Student: What is the starting design, and how does it sit?

The target is a clan AA aspartic protease from Gemmataceae, possibly one domain of it: MVTAGREPVVRLMVRGPGGDVQDVELVVDTGFTGALVLPAAVVTNLGLLWKSGGTAVLADGSTQQTDYYEAELEWLTGWVSVLAMSVGPEALLGMRLLASHRLAIEGSPGGAVEIVPWP

The binder is an antibody Fv: VH: QVQLVQSGAEVKKPGESVKVSCKASGYDSTKRGIHWVRQAPGQGLEWMGWIVFKFGDTQYNEKFKGRVTITADKSTSTAYMELSSLRSEDTAVYYCARGGPYFRYWGQGTTVTVSS VL: DIQMTQSPSSLSASVGDRVTITCKASQNIGKNLAWYQQKPGKAPKLLISSASSLQSGVPSRFSGSGSGTDFTLTISSLQPEDFATYFCQQARFRGYTFGQGTKVEIK

Predicted structure:
């Protein structure tokens, strides 16, 4: 769904290692090469486990210190394990998850956002 | 306001089964995992498994060799832990807990005594 | 299986003392460690998650540190309500292994 602010969003469940789940509204961000960015509140609420520290490359090419967490994401055919960065207030879905998928966006408020396997 | 209320103490003989209940109240518990953790007298804590109400998904600690079964009733927000083929070393306080793997909310505990 | 070893197994201290409890994991667990307080007849209470993150409502005299395999819980100035048993717990691997506990007793 495209928002009033013209952002393409999808709503997916994220699962923590203790079985807790949360619906998260994720902005589809083709400029983000990783899998997920999650707000610190989501990380804390689901008890996500720290994997490593490092630097994140943001959409503008800049780098920022961040922590990487392990998460499970509801994805098409079930749950997939992904790394999530906690690097700000945003929740983003990036190109690592869009690999082997077709993304279609109807670019007006209320427009459809579709992600399907491709080829 | 999260509250976990467990069933009362049990006395059992070796070879029998015990079923402990845990009623959750407070926030929407259907999206939360309920864990079971036990503590033998004078010992540390031992994680047994969990269930998510919404999906019925479960995971178990392999140590219990398929002796543990965790179930849930969404309509009453109640989780159950059944431990079969009881042995004297199963004598413990059994806790339900929420918020794992960092257990923020705990039930009051249920003492299970297994004696011949 | 991962083992969690606490030291000491017990200690005696006076109100106002600084208390340090250590926890060693048999494998690298990163920052994925919790500390709990337990009083007799009561369920454990979570004090610290992710090695150093203090839980809401826990007094600031409690602090945690460490990463990898070596972790420390510190109580900067012991209070009467702090006499209890303390457990560490690894959260990295399934099984969520707990240490055997450290009993803090009044001197």
């Amino acid at each position: 769904m495209v928002t009033a602010g013209r952002e393409p969003v999808v709503r997916l469940m994220v699962r923590g290692p203790g079985g807790d789940v949360q619906d998260v509204e994720l902005v589809v961000d083709t400029g983000f090469t990783g899998a997920l960015v999650l707000p610190a509140a989501v990380v804390t609420n689901l008890g996500l486990l720290w994997k490593s520290g490092g630097t994140a490359v943001l959409a503008d090419g800049s780098t920022q210190q961040t922590d990487y967490y392990e998460a499970e994401l509801e994805w098409l055919t079930g749950w997939v394990s992904v790394l999530a960065m906690s690097v700000g207030p945003e929740a983003l879905l990036g190109m690592r998850l869009l690999a082997s998928h077709r993304l279609a966006i109807e670019g007006s408020p209320g427009g459809a956002v579709e992600i399907v396997p491709w080829p | 306001q999260v509250q976990l209320v467990q069933s009362g103490a049990e006395v059992k003989k070796p070879g029998e089964s015990v079923k402990v209940s845990c009623k959750a109240s407070g926030y929407d518990s259907t999206k939360r995992g309920i864990h079971w953790v036990r503590q033998a007298p004078g010992q540390g804590l031992e994680w047994m498994g969990w269930i998510v109400f919404k999906f019925g998904d479960t995971q178990y600690n392999e140590k219990f060799k398929g002796r543990v079964t965790i179930t849930a009733d969404k309509s009453t927000s109640t989780a159950y832990m059944e431990l079969s083929s009881l042995r004297s070393e199963d004598t413990a306080v059994y806790y339900c807990a929420r918020g794992g793997p960092y257990f923020r909310y705990w039930g009051q505990g249920t003492t299970v005594t297994v004696s011949s | 299986d991962i083992q969690m070893t606490q030291s000491p197994s017990s200690l005696s201290a006076s109100v106002g003392d600084r208390v340090t409890i250590t926890c060693k994991a048999s494998q690298n667990i990163g920052k994925n460690l919790a500390w709990y307080q337990q009083k007799p007849g009561k369920a454990p209470k979570l004090l610290i998650s992710s090695a150093s993150s203090l839980q809401s409502g826990v007094p600031s005299r409690f602090s945690g540190s460490g990463s990898g395999t070596d972790f420390t819980l510190t109580i900067s100035s012991l209070q009467p309500e702090d006499f209890a048993t303390y457990f560490c717990q690894q959260a990295r691997f399934r099984g969520y292994t707990f240490g055997q506990g450290t009993k803090v007793e009044i001197k």

Tutor: All structures and binding outcomes here are predicted from models, not measured. H: and L: mark the binder's heavy and light chains, each numbered sequentially; unprefixed residues are the target's.

The heavy chain covers the loop and strand from Pro17 to Asp23, with salt bridges from H:Lys31 to Asp23, H:Arg32 to Asp20 and H:Asp57 to Arg15. The light chain rests against Leu49 and Trp50, while L:Arg92 pairs with Glu70 but lies near the like-charged Lys51.

Student: The first trial changes H:arginine 32 to lysine and L:tyrosine 96 to tryptophan. Does it at least match the start?

Tutor: Yes, it is predicted to surpass it by far and becomes the baseline. H:Lys32 still touches Asp20, though the salt bridges at H:32 and H:57 disappear. L:Trp96 trades a hydrogen bond to the Pro17 backbone for contact with Pro17 and Gly18. A broad ring plausibly suits that exposed loop, but either mutation could be responsible.

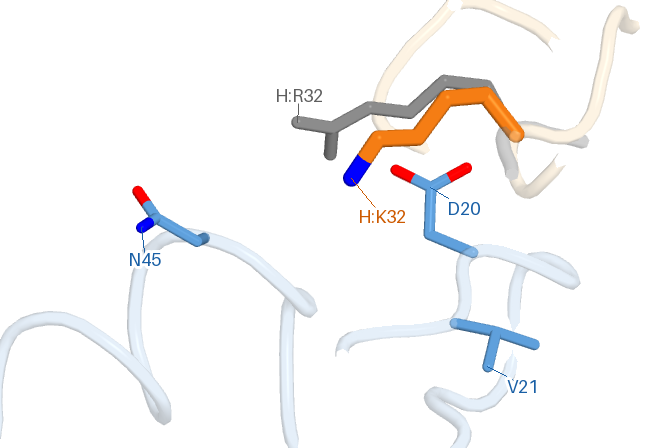
H:arginine 32 to lysine beside Asp20, Val21 and Asn45, with the old side chain gray, the new orange and target residues blue. These views use one predicted model apiece and draw its polar contacts as dashes; the text counts only contacts that most of the models share.

Student: Is binding stronger with H:lysine 32 to arginine and H:proline 101 to valine?

Tutor: No, it is predicted to be far weaker. H:Lys32 touched Asp20, and H:Pro101 lay against Pro17 and Gly47; now the binder cannot be placed reliably. Since arginine worked in the starting pose, I suspect the loss of proline's loop-stiffening ring.

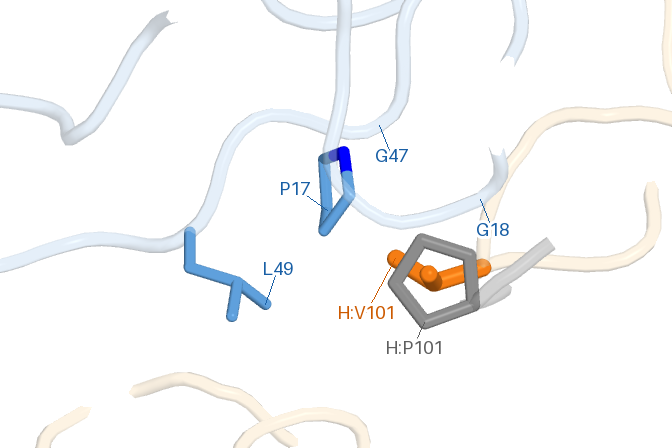
H:proline 101 to valine, with Pro17, Gly18, Gly47 and Leu49.

Student: How do H:glycine 33 to arginine and H:arginine 104 to leucine alter recognition?

Tutor: Predicted recognition worsens. The hydrogen bond from the H:33 backbone to Asp20 goes, as does that from H:Arg104 to the Thr44 backbone, and both new side chains only graze the target. The pose shifts, making some new contacts but pulling H:Lys31 off Val21 and Asp23. Arginine may be too bulky at H:33.

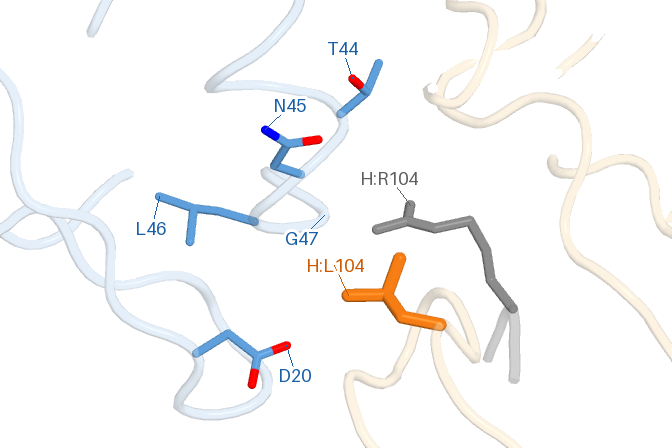
H:arginine 104 to leucine, with Asp20 and Thr44 through Gly47.

Student: How does a variant with H:glycine 33 to alanine and L:phenylalanine 93 to tyrosine compare in affinity?

Tutor: It is predicted to outperform the baseline, and replaces it. H:Ala33 keeps the backbone bond to Asp20 and adds contact with Gly19, while H:Tyr102 reaches Gly47. Neither residue at L:93 contacts the target steadily. A methyl filling a small gap is the likelier explanation, though it is not tested alone.

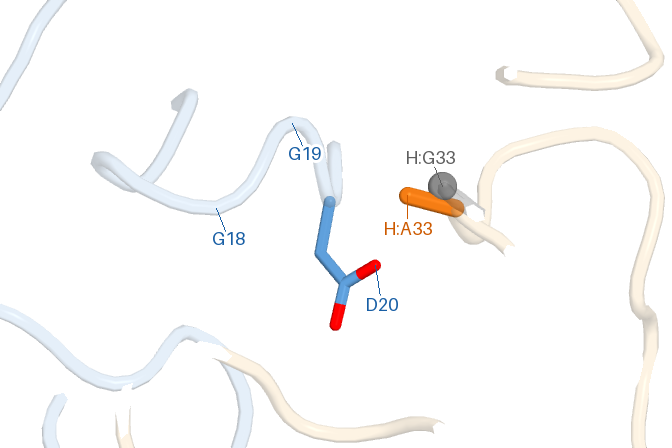
H:glycine 33 to alanine, with Gly18, Gly19 and Asp20.

Student: Would H:lysine 31 to asparagine and L:alanine 91 to phenylalanine make binding worse or better?

Tutor: Worse, by prediction. H:Asn31 keeps the backbone bond and contact with Val21 but, being neutral, loses the Asp23 salt bridge. L:Phe91 presses on Leu49, which alanine only brushed, while H:Tyr102 loses contact there. A new bridge from H:Lys32 to Asp20 apparently does not compensate.

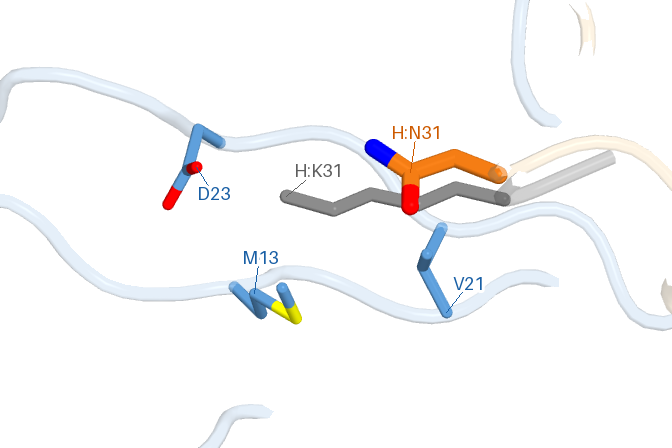
H:lysine 31 to asparagine, with Met13, Val21 and Asp23.

Student: With H:phenylalanine 55 to leucine and L:glycine 30 to leucine, is the design at least as good as the baseline?

Tutor: Yes, it is predicted to be better, and both mutations carry forward. L:Leu30 lies against Trp50 and Lys51, where glycine hardly reached Trp50. H:Leu55 gives up most of phenylalanine's contact with Val21; H:Tyr102 leaves Gly47, and L:Asn32 no longer nestles against Trp50. Covering the tryptophan ring and lysine's hydrocarbon stem may outweigh those losses.

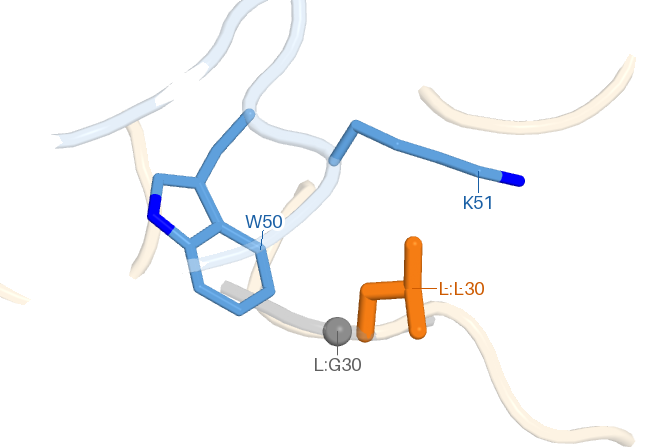
L:glycine 30 to leucine, with Trp50 and Lys51.

Student: Do H:lysine 31 to asparagine and L:leucine 33 to valine give a stronger binder?

Tutor: No, a weaker one in the model. The Asp23 bridge goes again, and neither residue at L:33 has steady target contact. Despite gains elsewhere, H:Pro101, H:Tyr102 and L:Leu30 each lose contacts, so the bridge may not be the whole explanation.

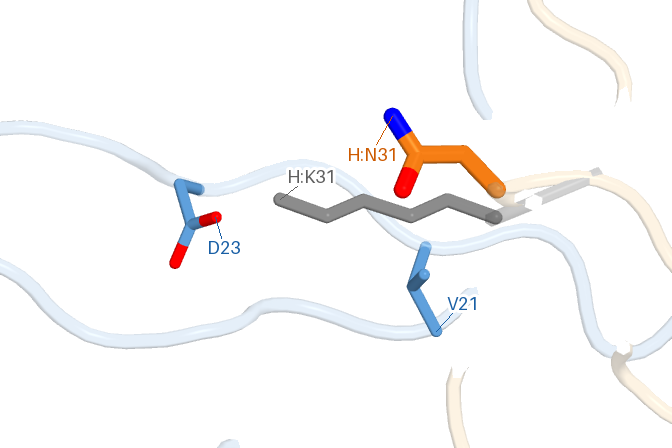
H:lysine 31 to asparagine, with Val21 and Asp23.

Student: What happens to recognition with H:lysine 31 to asparagine and L:arginine 94 to lysine?

Tutor: It is predicted to worsen. Neither residue at L:94 engages the target steadily. H:Asn31 holds Val21 but not Asp23, while H:Lys32 gains bonds to Asp20 and Asn45. With no other contact lost, the missing Asp23 bridge is the leading suspect.

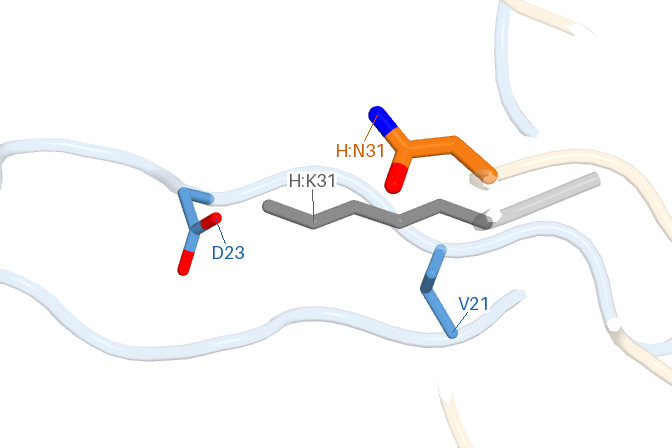
H:lysine 31 to asparagine, near Val21 and Asp23.

Student: Where do H:valine 52 to leucine and L:lysine 31 to isoleucine leave the affinity?

Tutor: Predicted affinity closely matches the baseline, which stays. The longer H:Leu52 touches Val21 instead of Gly19, and L:Ile31 lies against Trp50 as lysine did. These look like even exchanges of nonpolar contact; extra bonds from H:Lys32 bring no net gain.

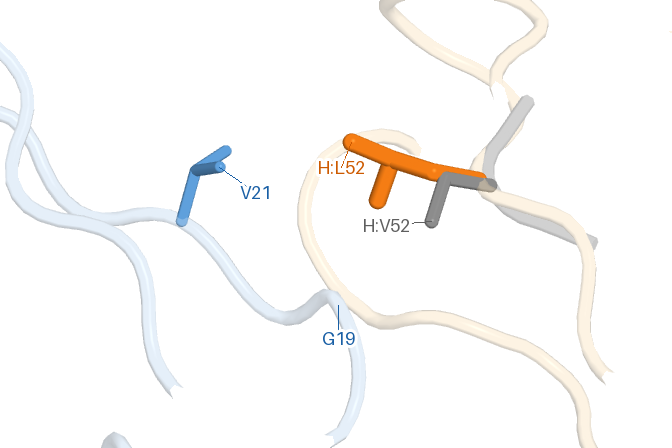
H:valine 52 to leucine, with Gly19 and Val21.

Student: Would L:lysine 31 to isoleucine with L:arginine 94 to lysine hurt or help?

Tutor: Neither, the predictions say, so the baseline stands. Trp50 again accepts isoleucine, suggesting it needs hydrocarbon surface at L:31 more than charge. L:94 still has no steady contact. Its tolerance of lysine here further implicates H:Asn31 in the previous loss involving L:Lys94.

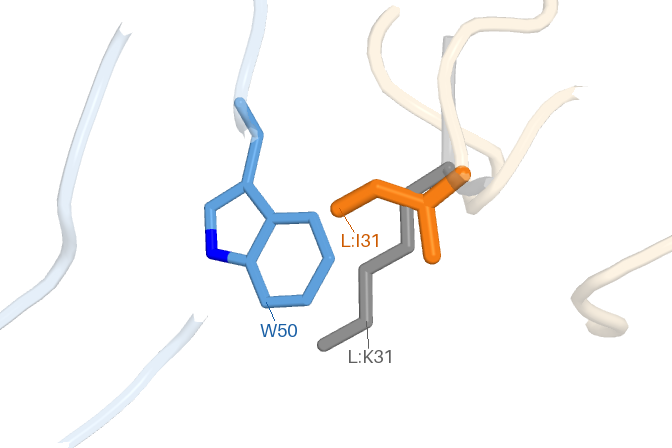
L:lysine 31 to isoleucine, with Trp50.

Student: Does combining H:lysine 31 to asparagine with L:arginine 92 to glutamate at least equal the baseline?

Tutor: No, it is predicted to fall short. L:Glu92 turns a like-charge encounter with Lys51 into a salt bridge, which is chemically sensible. But the Asp23 bridge is lost, along with contacts from H:Trp50 to Gly18 and H:Pro101 to Gly47. Any benefit from glutamate could be masked.

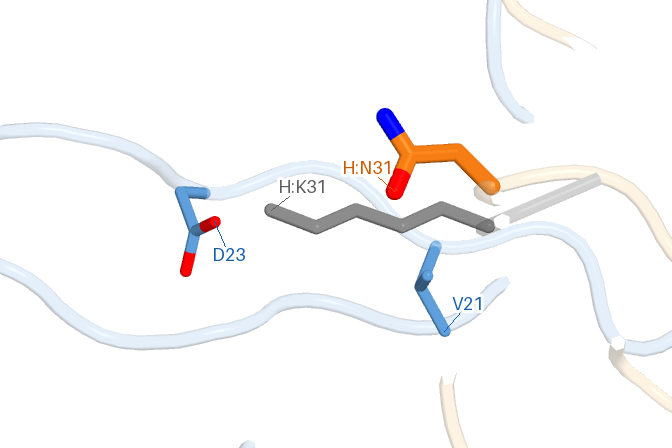
H:lysine 31 to asparagine, beside Val21 and Asp23.

Student: Is binding stronger with H:histidine 35 to asparagine and H:proline 101 to asparagine?

Tutor: No, far weaker in the model. H:His35 touched Gly18 and hydrogen-bonded to its backbone; the shorter asparagine scarcely reaches it. H:Asn101 only skims Pro17 and Gly47, where proline fitted closely, and contacts with Leu49, Trp50 and Lys51 thin out. Both mutations plausibly loosen the interface's centre.

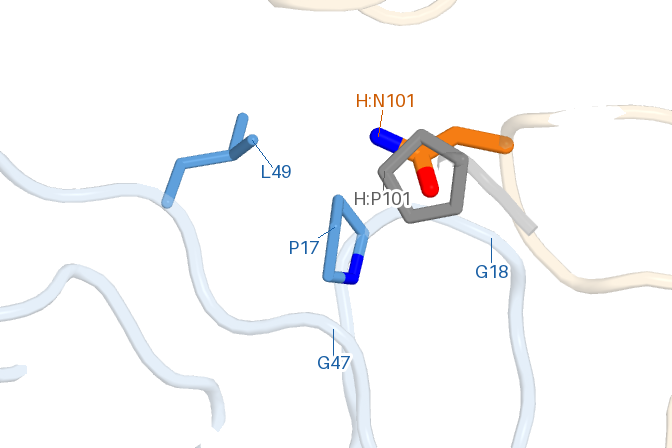
H:proline 101 to asparagine, with Pro17, Gly18, Gly47 and Leu49.

Student: How do H:glycine 100 to histidine and L:leucine 30 to glycine affect recognition?

Tutor: It is predicted to worsen greatly. H:His100 presses on Gly18, which glycine only brushed, but H:Pro101 loses Pro17 and H:Tyr102 loses Leu49, perhaps because the ring crowds the loop. Removing L:Leu30 forfeits its hold on Trp50 and Lys51, and L:Lys31 also leaves Trp50. The two effects cannot be separated.

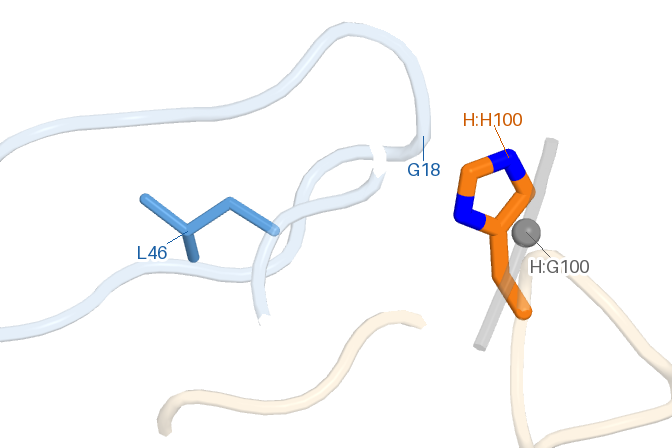
H:glycine 100 to histidine, with Gly18 and Leu46.

Student: How does affinity compare after H:glycine 100 to leucine and L:asparagine 32 to tyrosine?

Tutor: It is predicted to fall far below the baseline. H:Gly100 sat just off Gly18, Asp20 and Leu46, while L:Asn32 touched Leu49 and hydrogen-bonded to the Trp50 backbone. The variant has no trustworthy binding arrangement, so crowding at either position is only a guess.

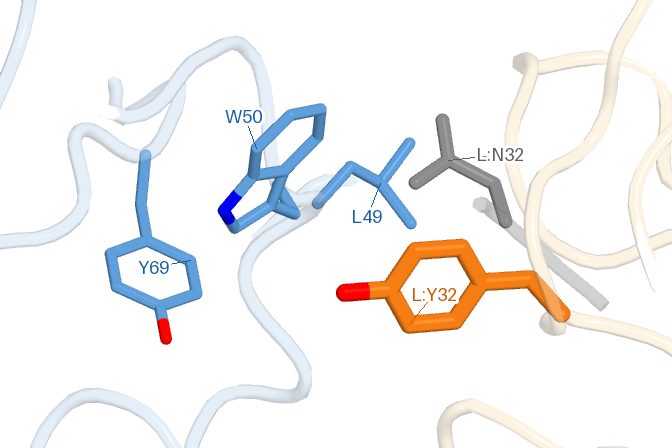
L:asparagine 32 to tyrosine, with Leu49, Trp50 and Tyr69.

Student: Which design is best overall?

Tutor: The baseline from the sixth trial: VH: QVQLVQSGAEVKKPGESVKVSCKASGYDSTKKAIHWVRQAPGQGLEWMGWIVFKLGDTQYNEKFKGRVTITADKSTSTAYMELSSLRSEDTAVYYCARGGPYFRYWGQGTTVTVSS VL: DIQMTQSPSSLSASVGDRVTITCKASQNILKNLAWYQQKPGKAPKLLISSASSLQSGVPSRFSGSGSGTDFTLTISSLQPEDFATYFCQQARYRGWTFGQGTKVEIK

It carries H:Lys32, H:Ala33, H:Leu55, L:Leu30, L:Tyr93 and L:Trp96. It is predicted to bind far better than the start, with moderate confidence in the interface.

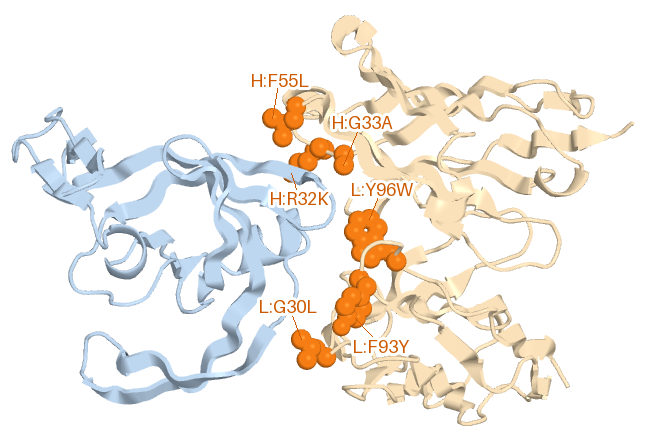
The whole final complex, with the target pale blue, the binder pale orange and side chains that differ from the start as orange spheres.

Student: So what does this target want from a binder?

Tutor: The predictions favor a close fit around Pro17 to Gly19: tryptophans at H:50 and L:96, histidine at H:35 bonding to the backbone, rigid proline at H:101 and small alanine at H:33. Along the adjoining strand, they favor lysine at H:31 pairing with Asp23, with H:Lys32 against Asp20.

Around Leu49 to Lys51, they favor hydrocarbon cover from L:Leu30, H:Tyr102 and either lysine or isoleucine at L:31, with L:Asn32 bonding to the Trp50 backbone.

Since mutations come in pairs, individual roles remain inferences. Still, the predictions argue against losing the charge at H:31, replacing H:Pro101, or putting bulky side chains at H:33 or H:100.